Target: the MIF4G domain of the male determiner protein Mdmd(Y) from Musca domestica.

Target sequence: KKYIHGYINKVNVDSVAVITRKLLKDNIVRGRGVLCHSIIQAQATSPKFTHVYAAMVAIINSKFPNIGELLLKRLVIQFKRAFGCNDKTVCLTSSHFIAHLVNQRVAHEILALEILTLLIESPTDDNVEVAITFLKECGMKLTEVSSDRVGGIFELLKNILHQGKLDKRVQYMIKVLFQVRRDG

Starting binder sequence: MDIEKMSKEELVKAAKELAEKYKKGEQTPEDRELMYELLRAYYKRLKGDKDYEPYLQLARDAGIPLLN

Predicted starting complex, target first:
């Protein structure tokens, strides 16, 4: 419905708590499709507010887990299509949202590891950049739950870097990522 | 229920029961939270194991969104 889009378009750091409470008082189960579409579209348009949208989704998910599930399933489909079509922009925005949903415990950490594995097993410049950006957003959470799997991801990145086939900008991004991991 | 003291087998059994509730559309928000906790505990007990496919299939059966 139009009123759902109106609410979502007004979300920011200051308004998110009020708007979330208003949505929870309405019958959002009936409008869950429109709600999920609106949130995903707003996040894609304004990615710098992804953490705000993820926090709102976390609150909604605590009351209506089927809505959180629907949103996350749609994000996964969107990411998979973007990956298959080599759409870097959508890969970045969709994975960014998923990373913050992992941080909020709406998404299971294994989904994040699956995404990283997919990207790194086809290590184009774009895919490696998406993987590095994704790791920057949720890597601390992933290390907390699966340090051995994250360590394996970093070993694969090290091998990719040493092959010397990546664009120099992306090589630099990997080197910076390793420095950040070493320093803690 | 003390998840920290449960065996792998107990965790899998509990998760399978909640997965059946999910398939029937009967899972409450509390059940959903418990399912995620059970799966996370099971995953921790797999540290060092080479085969994660039984875990992944259990997560899929429970409706946990995964890549595949």
């Amino acid at each position: 419905k139009k009123y759902i889009h109106g609410y979502i378009n007004k979300v920011n750091v200051d308004s998110v708590a009020v708007i979330t409470r208003k949505l929870l008082k309405d019958n959002i189960v009936r409008g869950r499709g429109v709600l999920c579409h609106s949130i995903i579209q707003a996040q894609a348009t304004s990615p710098k507010f992804t953490h705000v949208y993820a926090a709102m989704v976390a609150i909604i998910n605590s009351k209506f887990p089927n809505i959180g599930e629907l949103l996350l399933k749609r994000l996964v489909i969107q990411f998979k299509r973007a990956f298959g079509c080599n759409d870097k922009t959508v890969c970045l925005t969709s994975s960014h949202f998923i990373a913050h949903l992992v941080n909020q415990r709406v998404a299971h950490e294994i989904l994040a590891l699956e995404i990283l594995t997919l990207l790194i097993e086809s290590p184009t410049d774009d895919n490696v950049e998406v993987a590095i950006t994704f790791l920057k957003e949720c890597g601390m959470k992933l290390t907390e739950v699966s340090s051995d799997r994250v360590g394996g991801i970093f070993e694969l990145l090290k091998n990719i870097l040493h092959q010397g086939k990546l664009d120099k900008r992306v090589q630099y991004m990997i080197k910076v990522l390793f420095q950040v991991r070493r320093d803690g | 229920m003390d998840i920290e003291k449960m065996s792998k087998e107990e965790l899998v059994k509990a998760a399978k029961e909640l997965a059946e509730k999910y398939k029937k559309g009967e899972q409450t928000p509390e059940d959903r939270e418990l399912m995620y906790e059970l799966l996370r505990a099971y995953y921790k007990r797999l540290k060092g194991d080479k085969d994660y496919e039984p875990y992944l299939q259990l997560a899929r059966d429970a409706g946990i969104p995964l890549l595949n």

All structures and effects on binding here are computed predictions, not measurements.

## Variant 1

In this binder, Y36L, G63A and N68K are predicted to reduce binding sharply, so the starting design remains the current lead. Binder Y36, on helix 2, lies against target H108 and hydrogen-bonds to the backbone of target V106, while binder loop residues G63 and N68 only graze the target. The variant cannot be placed reliably. Leucine has neither ring nor hydroxyl, which makes Y36L a plausible but unproven cause.

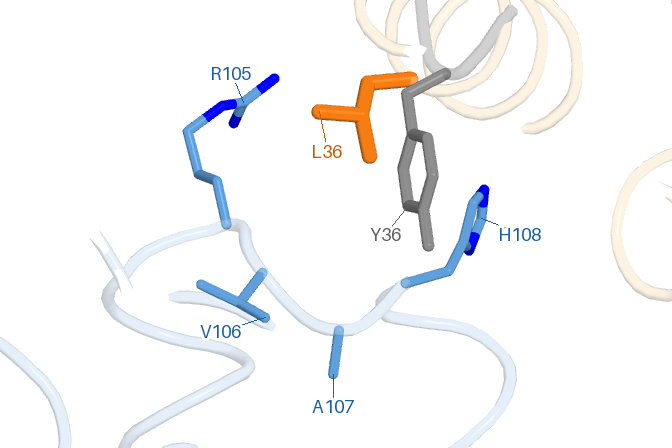
Y36L overlaid on the earlier pose beside target R105, V106, A107 and H108, with the old side chain gray, the new one orange and target residues blue. The close-ups each come from a single predicted structure, whose polar contacts are dashed; the text counts only contacts that most of the models share.

## Variant 2

Y43A, L66E and L67Y yield a binder expected to grip the target far less firmly than the current lead, and are dropped. Binder Y43 rests on target I110 and hydrogen-bonds to target S146 and R149. Binder L67 nestles among target F79, K80, E114, I115 and L118, whereas its neighbor L66 makes little contact. No dependable bound structure emerges, but alanine may be too small for the first site and tyrosine too bulky for the second.

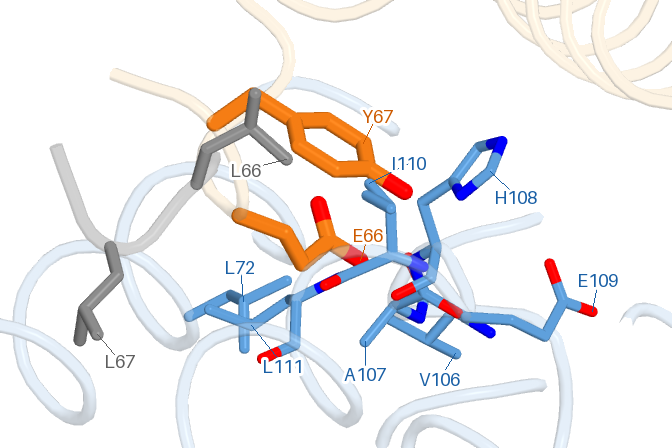
L67Y and L66E overlaid on the earlier pose, with target L72 and V106 through L111.

## Variant 3

For Y22D, K47R and Y52M, the computed call is worse, and the current lead stays. Shortening binder residue 22, on helix 1, removes its hydrogen bond and packing with target E69. Binder R47 now lies against target D148, binder M52 keeps the tyrosine's contact with target R149, and binder L46 and D49 gain backbone hydrogen bonds to that arginine. With gains alongside the loss, the contacts do not clearly explain the decline.

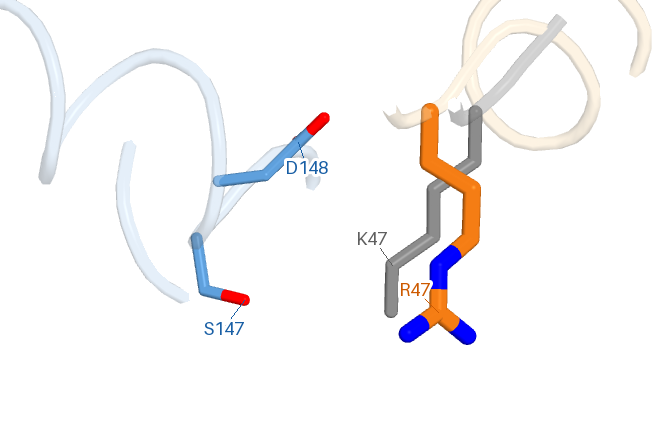
K47R with target S147 and D148.

## Variant 4

Given P29I, R32Y, Y43Q and G63R, binding is expected to be greatly diminished, and none is kept. In the current lead, binder P29 and R32 touch target P65, and the arginine forms a salt bridge with target E69. The variant's placement is uncertain. Tyrosine cannot supply that charge pair, and glutamine at binder position 43 probably covers target I110 less well than a ring. Either loss could matter, as could replacing the flexible loop glycine.

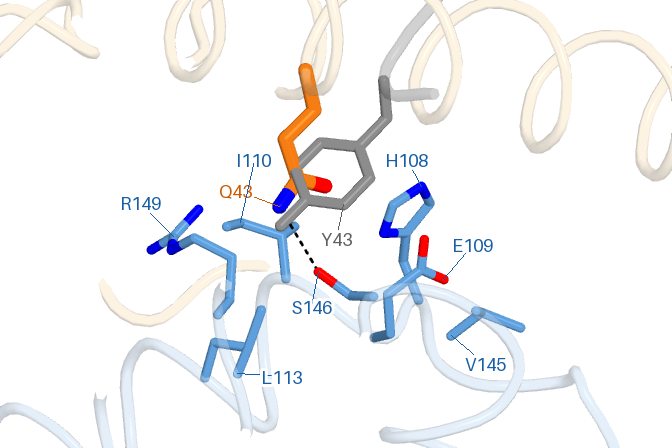
Y43Q with nearby target residues, including I110, V145, S146 and R149.

## Variant 5

In this binder, Y36K, Y43L and L67A greatly reduce predicted binding, leaving the current lead unchanged. The mutations remove the rings that meet target H108 and I110, and trim the leucine that reaches target I115 and L118. No convincing complex results. Lost packing is a reasonable explanation, though the blame cannot be divided among the three sites.

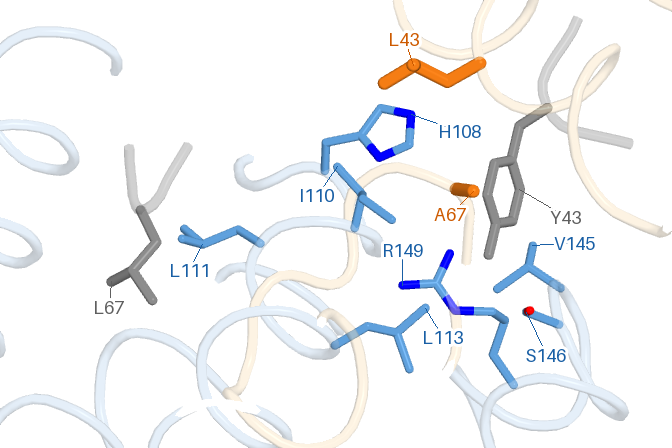
L67A and Y43L overlaid on the earlier pose, with target residues including I110, L111, S146 and R149.

## Variant 6

Y22Q, Y36F, K47E and L56Y yield a binder predicted to hold the target more firmly, and it becomes the current lead. Binder F36 gives up the hydroxyl bond to target V106, but lies against target R105, A107 and H108, with a backbone hydrogen bond to the histidine. On helix 3, binder Y56 hydrogen-bonds to target E114, which leucine only brushed. Binder Q22 and E47 make marginal contact, so the old bond from position 22 to target E69 appears dispensable here.

Nearby, binder R32 leaves target P65 and E69 for the backbone of target V106, and binder E33 gains a salt bridge with target R105. A better fit of helix 2 along this target loop may contribute, but no single mutation can be credited.

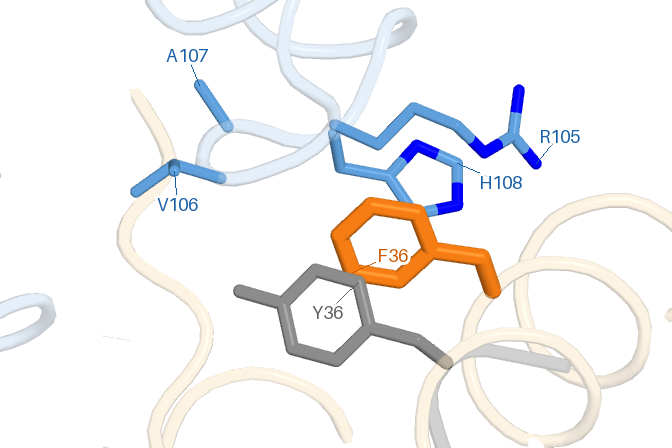
Y36F with target R105, V106, A107 and H108.

## Variant 7

The computed verdict on E33D, F36I and E47Y is much worse, and all are discarded. The current lead pairs binder E33 with target R105 and lays binder F36 along the same loop, while binder E47 only skims target R149. The variant has no trustworthy bound arrangement. Aspartate may be too short to reach the arginine, and branched isoleucine may be a poor substitute for a flat ring.

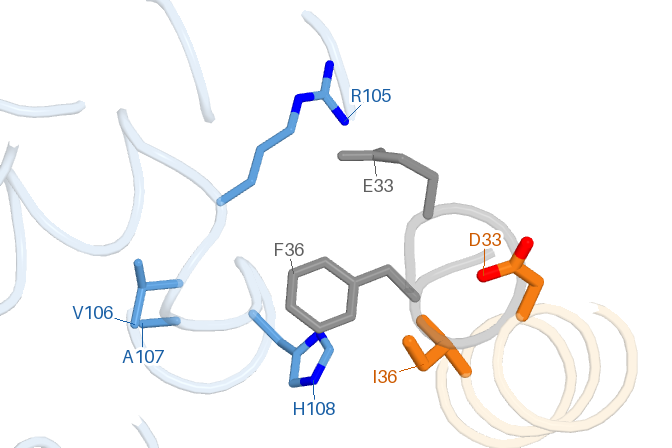
F36I and E33D with target R105 through H108.

## Variant 8

Given E33D, F36H and E47Q, the expectation is diminished binding, so the current lead stands. Binder D33 loses the salt bridge to target R105, and binder Q47 has no stable partner. Binder H36 keeps the packing and backbone bond with target H108, but no longer covers target R105 or A107. The milder decline than in variant 7 fits a preference for a ring at position 36, although the two also differ at position 47.

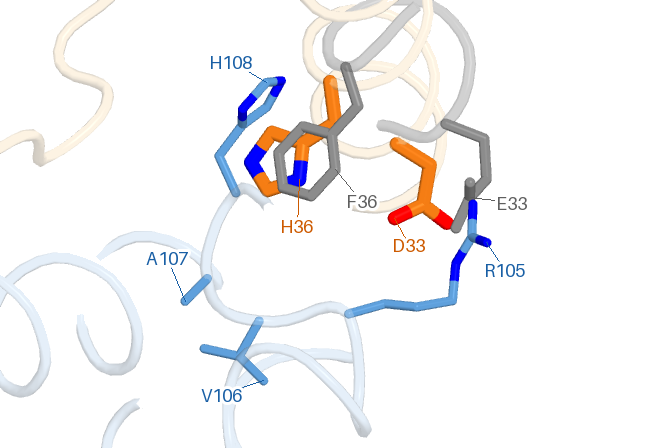
F36H and E33D with target R105 through H108.

## Variant 9

In this binder, Q27V, F36Y, Y43D and I64Q reduce modelled binding and are not carried forward. Binder Y36 hydrogen-bonds to the backbone of target R105 but loses target A107. Binder D43 forms a salt bridge with target R149 at the expense of packing on target I110, binder Q64 only grazes target H108, and binder residue 27 stays out of contact. The bond from binder Y56 to target E114 also disappears. The new polar contacts apparently cannot offset these losses.

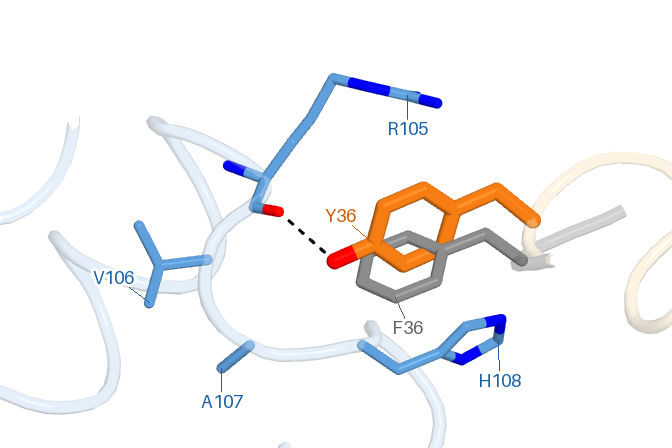
F36Y with target R105 through H108.

## Variant 10

L39Q and P54E yield a binder predicted to grip much less firmly than the current lead, which is retained. Binder L39 sits against target H108, whereas binder P54 has no lasting target contact. The variant finds no reliable position on the target. A polar amide at position 39 may spoil the nonpolar surface that meets the histidine, though an indirect effect of P54E on helix 3 is also possible.

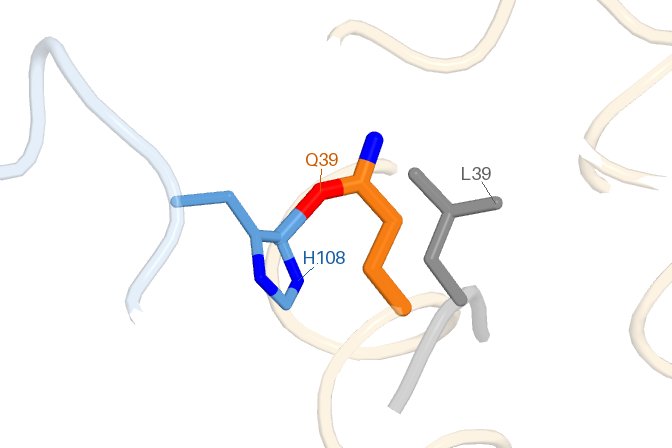
L39Q with target H108.

## Variant 11

For F36M, L39N and G63S, the predicted call is far worse, and the set is dropped. Binder F36 and L39 both press on target H108 in the current lead, while binder G63 lightly touches target E69. With no credible complex to inspect, the likely reading is that flexible methionine and small, polar asparagine enclose the histidine poorly.

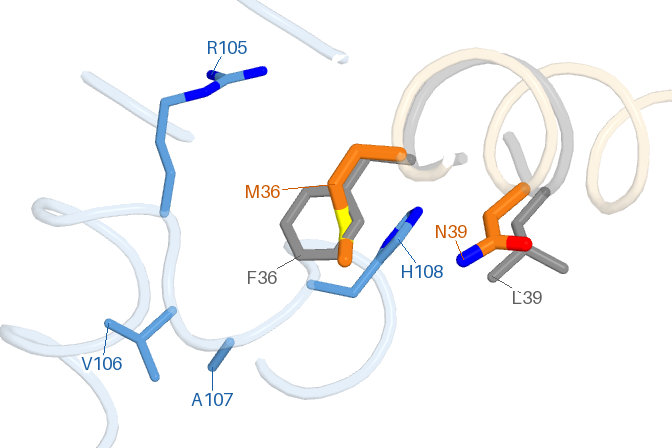
F36M and L39N overlaid on the earlier pose, with target R105 through H108.

## Variant 12

Given R32L, E33Q and F36A, predicted binding is severely diminished, and the current lead is kept. Binder L32 touches target P65 but cannot make arginine's hydrogen bond to the backbone of target V106. Neutral binder Q33 loses target R105, and binder A36 hardly reaches target H108. Each mutation removes contacts with the same target loop, suggesting that it is a central attachment point.

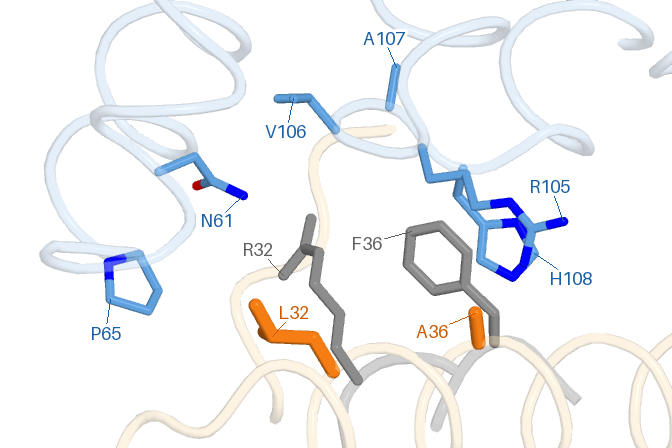
F36A and R32L with target N61, P65 and R105 through H108.

## Variant 13

In this binder, Y42F, L46A and L66T boost predicted binding, and the variant becomes the current lead. Binder positions 42 and 46 have no persistent target contact before or after, and binder T66 gives up leucine's close packing with target I110 and L111. The gains lie elsewhere: binder R32 adds a hydrogen bond to the backbone of target R105, and binder E47 forms a salt bridge with target R149. The benefit may be indirect, perhaps through a small shift of helix 2.

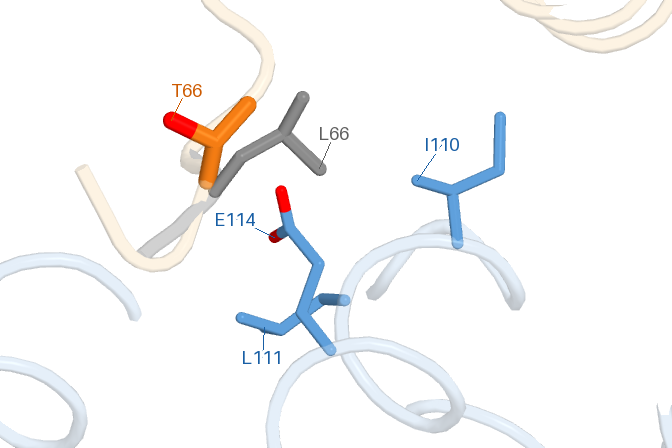
L66T with target I110, L111 and E114.

## Variant 14

E37D and D61V yield a binder expected to grip more firmly than the current lead, which it replaces. Neither binder position 37, on helix 2, nor 61, on helix 3, engages the target consistently before or after mutation. D61V removes a negative charge, but the contacts do not explain the improvement.

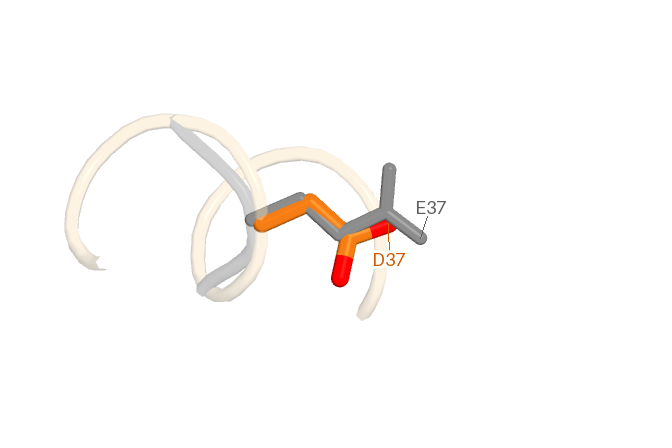
E37D, with no target residue close enough to be drawn.

## Variant 15

The computed verdict on L39S, K44H, Y56L and I64K is far worse, and none is adopted. In the current lead, binder L39 and I64 both lie against target H108, binder Y56 hydrogen-bonds to target E114, and binder K44 just brushes target R149. The variant cannot be positioned with confidence. Serine and lysine probably disrupt the nonpolar surroundings of the histidine, and leucine has no hydroxyl to offer the glutamate.

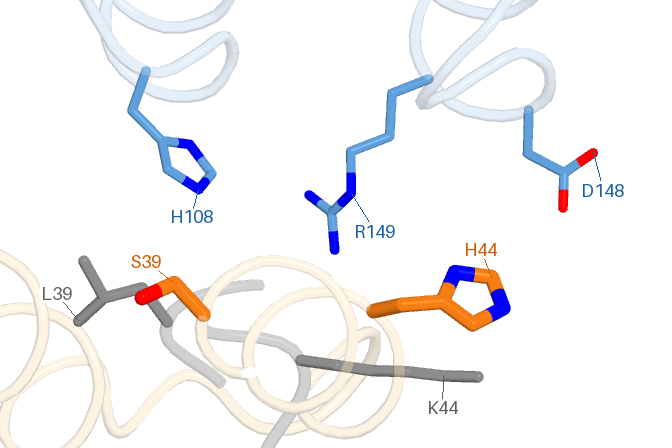
L39S and K44H with target H108, D148 and R149.

## Final design

The best design is variant 14, predicted to bind far better than the start and with a confidently modelled interface. It carries Y22Q, Y36F, E37D, Y42F, L46A, K47E, L56Y, D61V and L66T.

Final binder sequence: MDIEKMSKEELVKAAKELAEKQKKGEQTPEDRELMFDLLRAFYKRAEGDKDYEPYYQLARVAGIPTLN

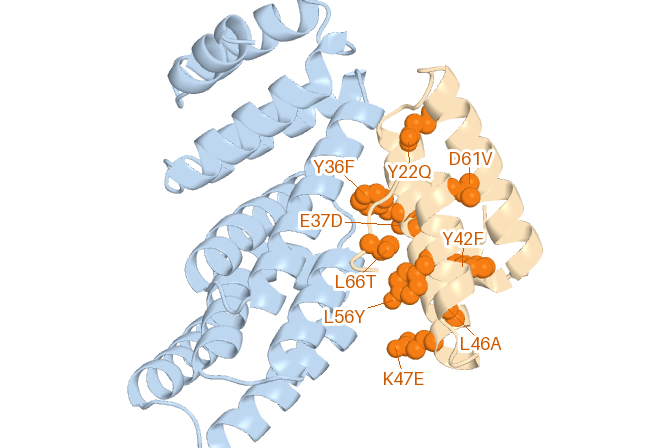
The whole final complex, with the target pale blue, the binder pale orange and side chains that differ from the start as orange spheres.

## What this target wants

Every variant combines mutations, so preferences at single positions are inferred. The predictions favor a binder that embraces the target loop from R105 to H108. That means an aromatic ring at binder position 36, preferably phenylalanine, with nonpolar binder L39 and I64 against the histidine. Binder R32 donates hydrogen bonds to the loop's backbone, and binder E33 has the length and charge to pair with target R105.

Along the target's helices, the predictions favor tyrosine at binder position 43 against target I110 and R149, glutamate at 47 to pair with that arginine, and tyrosine at 56 to reach target E114. Leucine suits binder position 67, near target L111, I115 and L118. Binder Y55 and P65 also provide packing, but are never varied.

The predictions disfavor sets of binder mutations that put a non-aromatic residue at 36 or polar residues at 39 or 64, shorten or neutralize E33, or replace Y43, G63 or L67.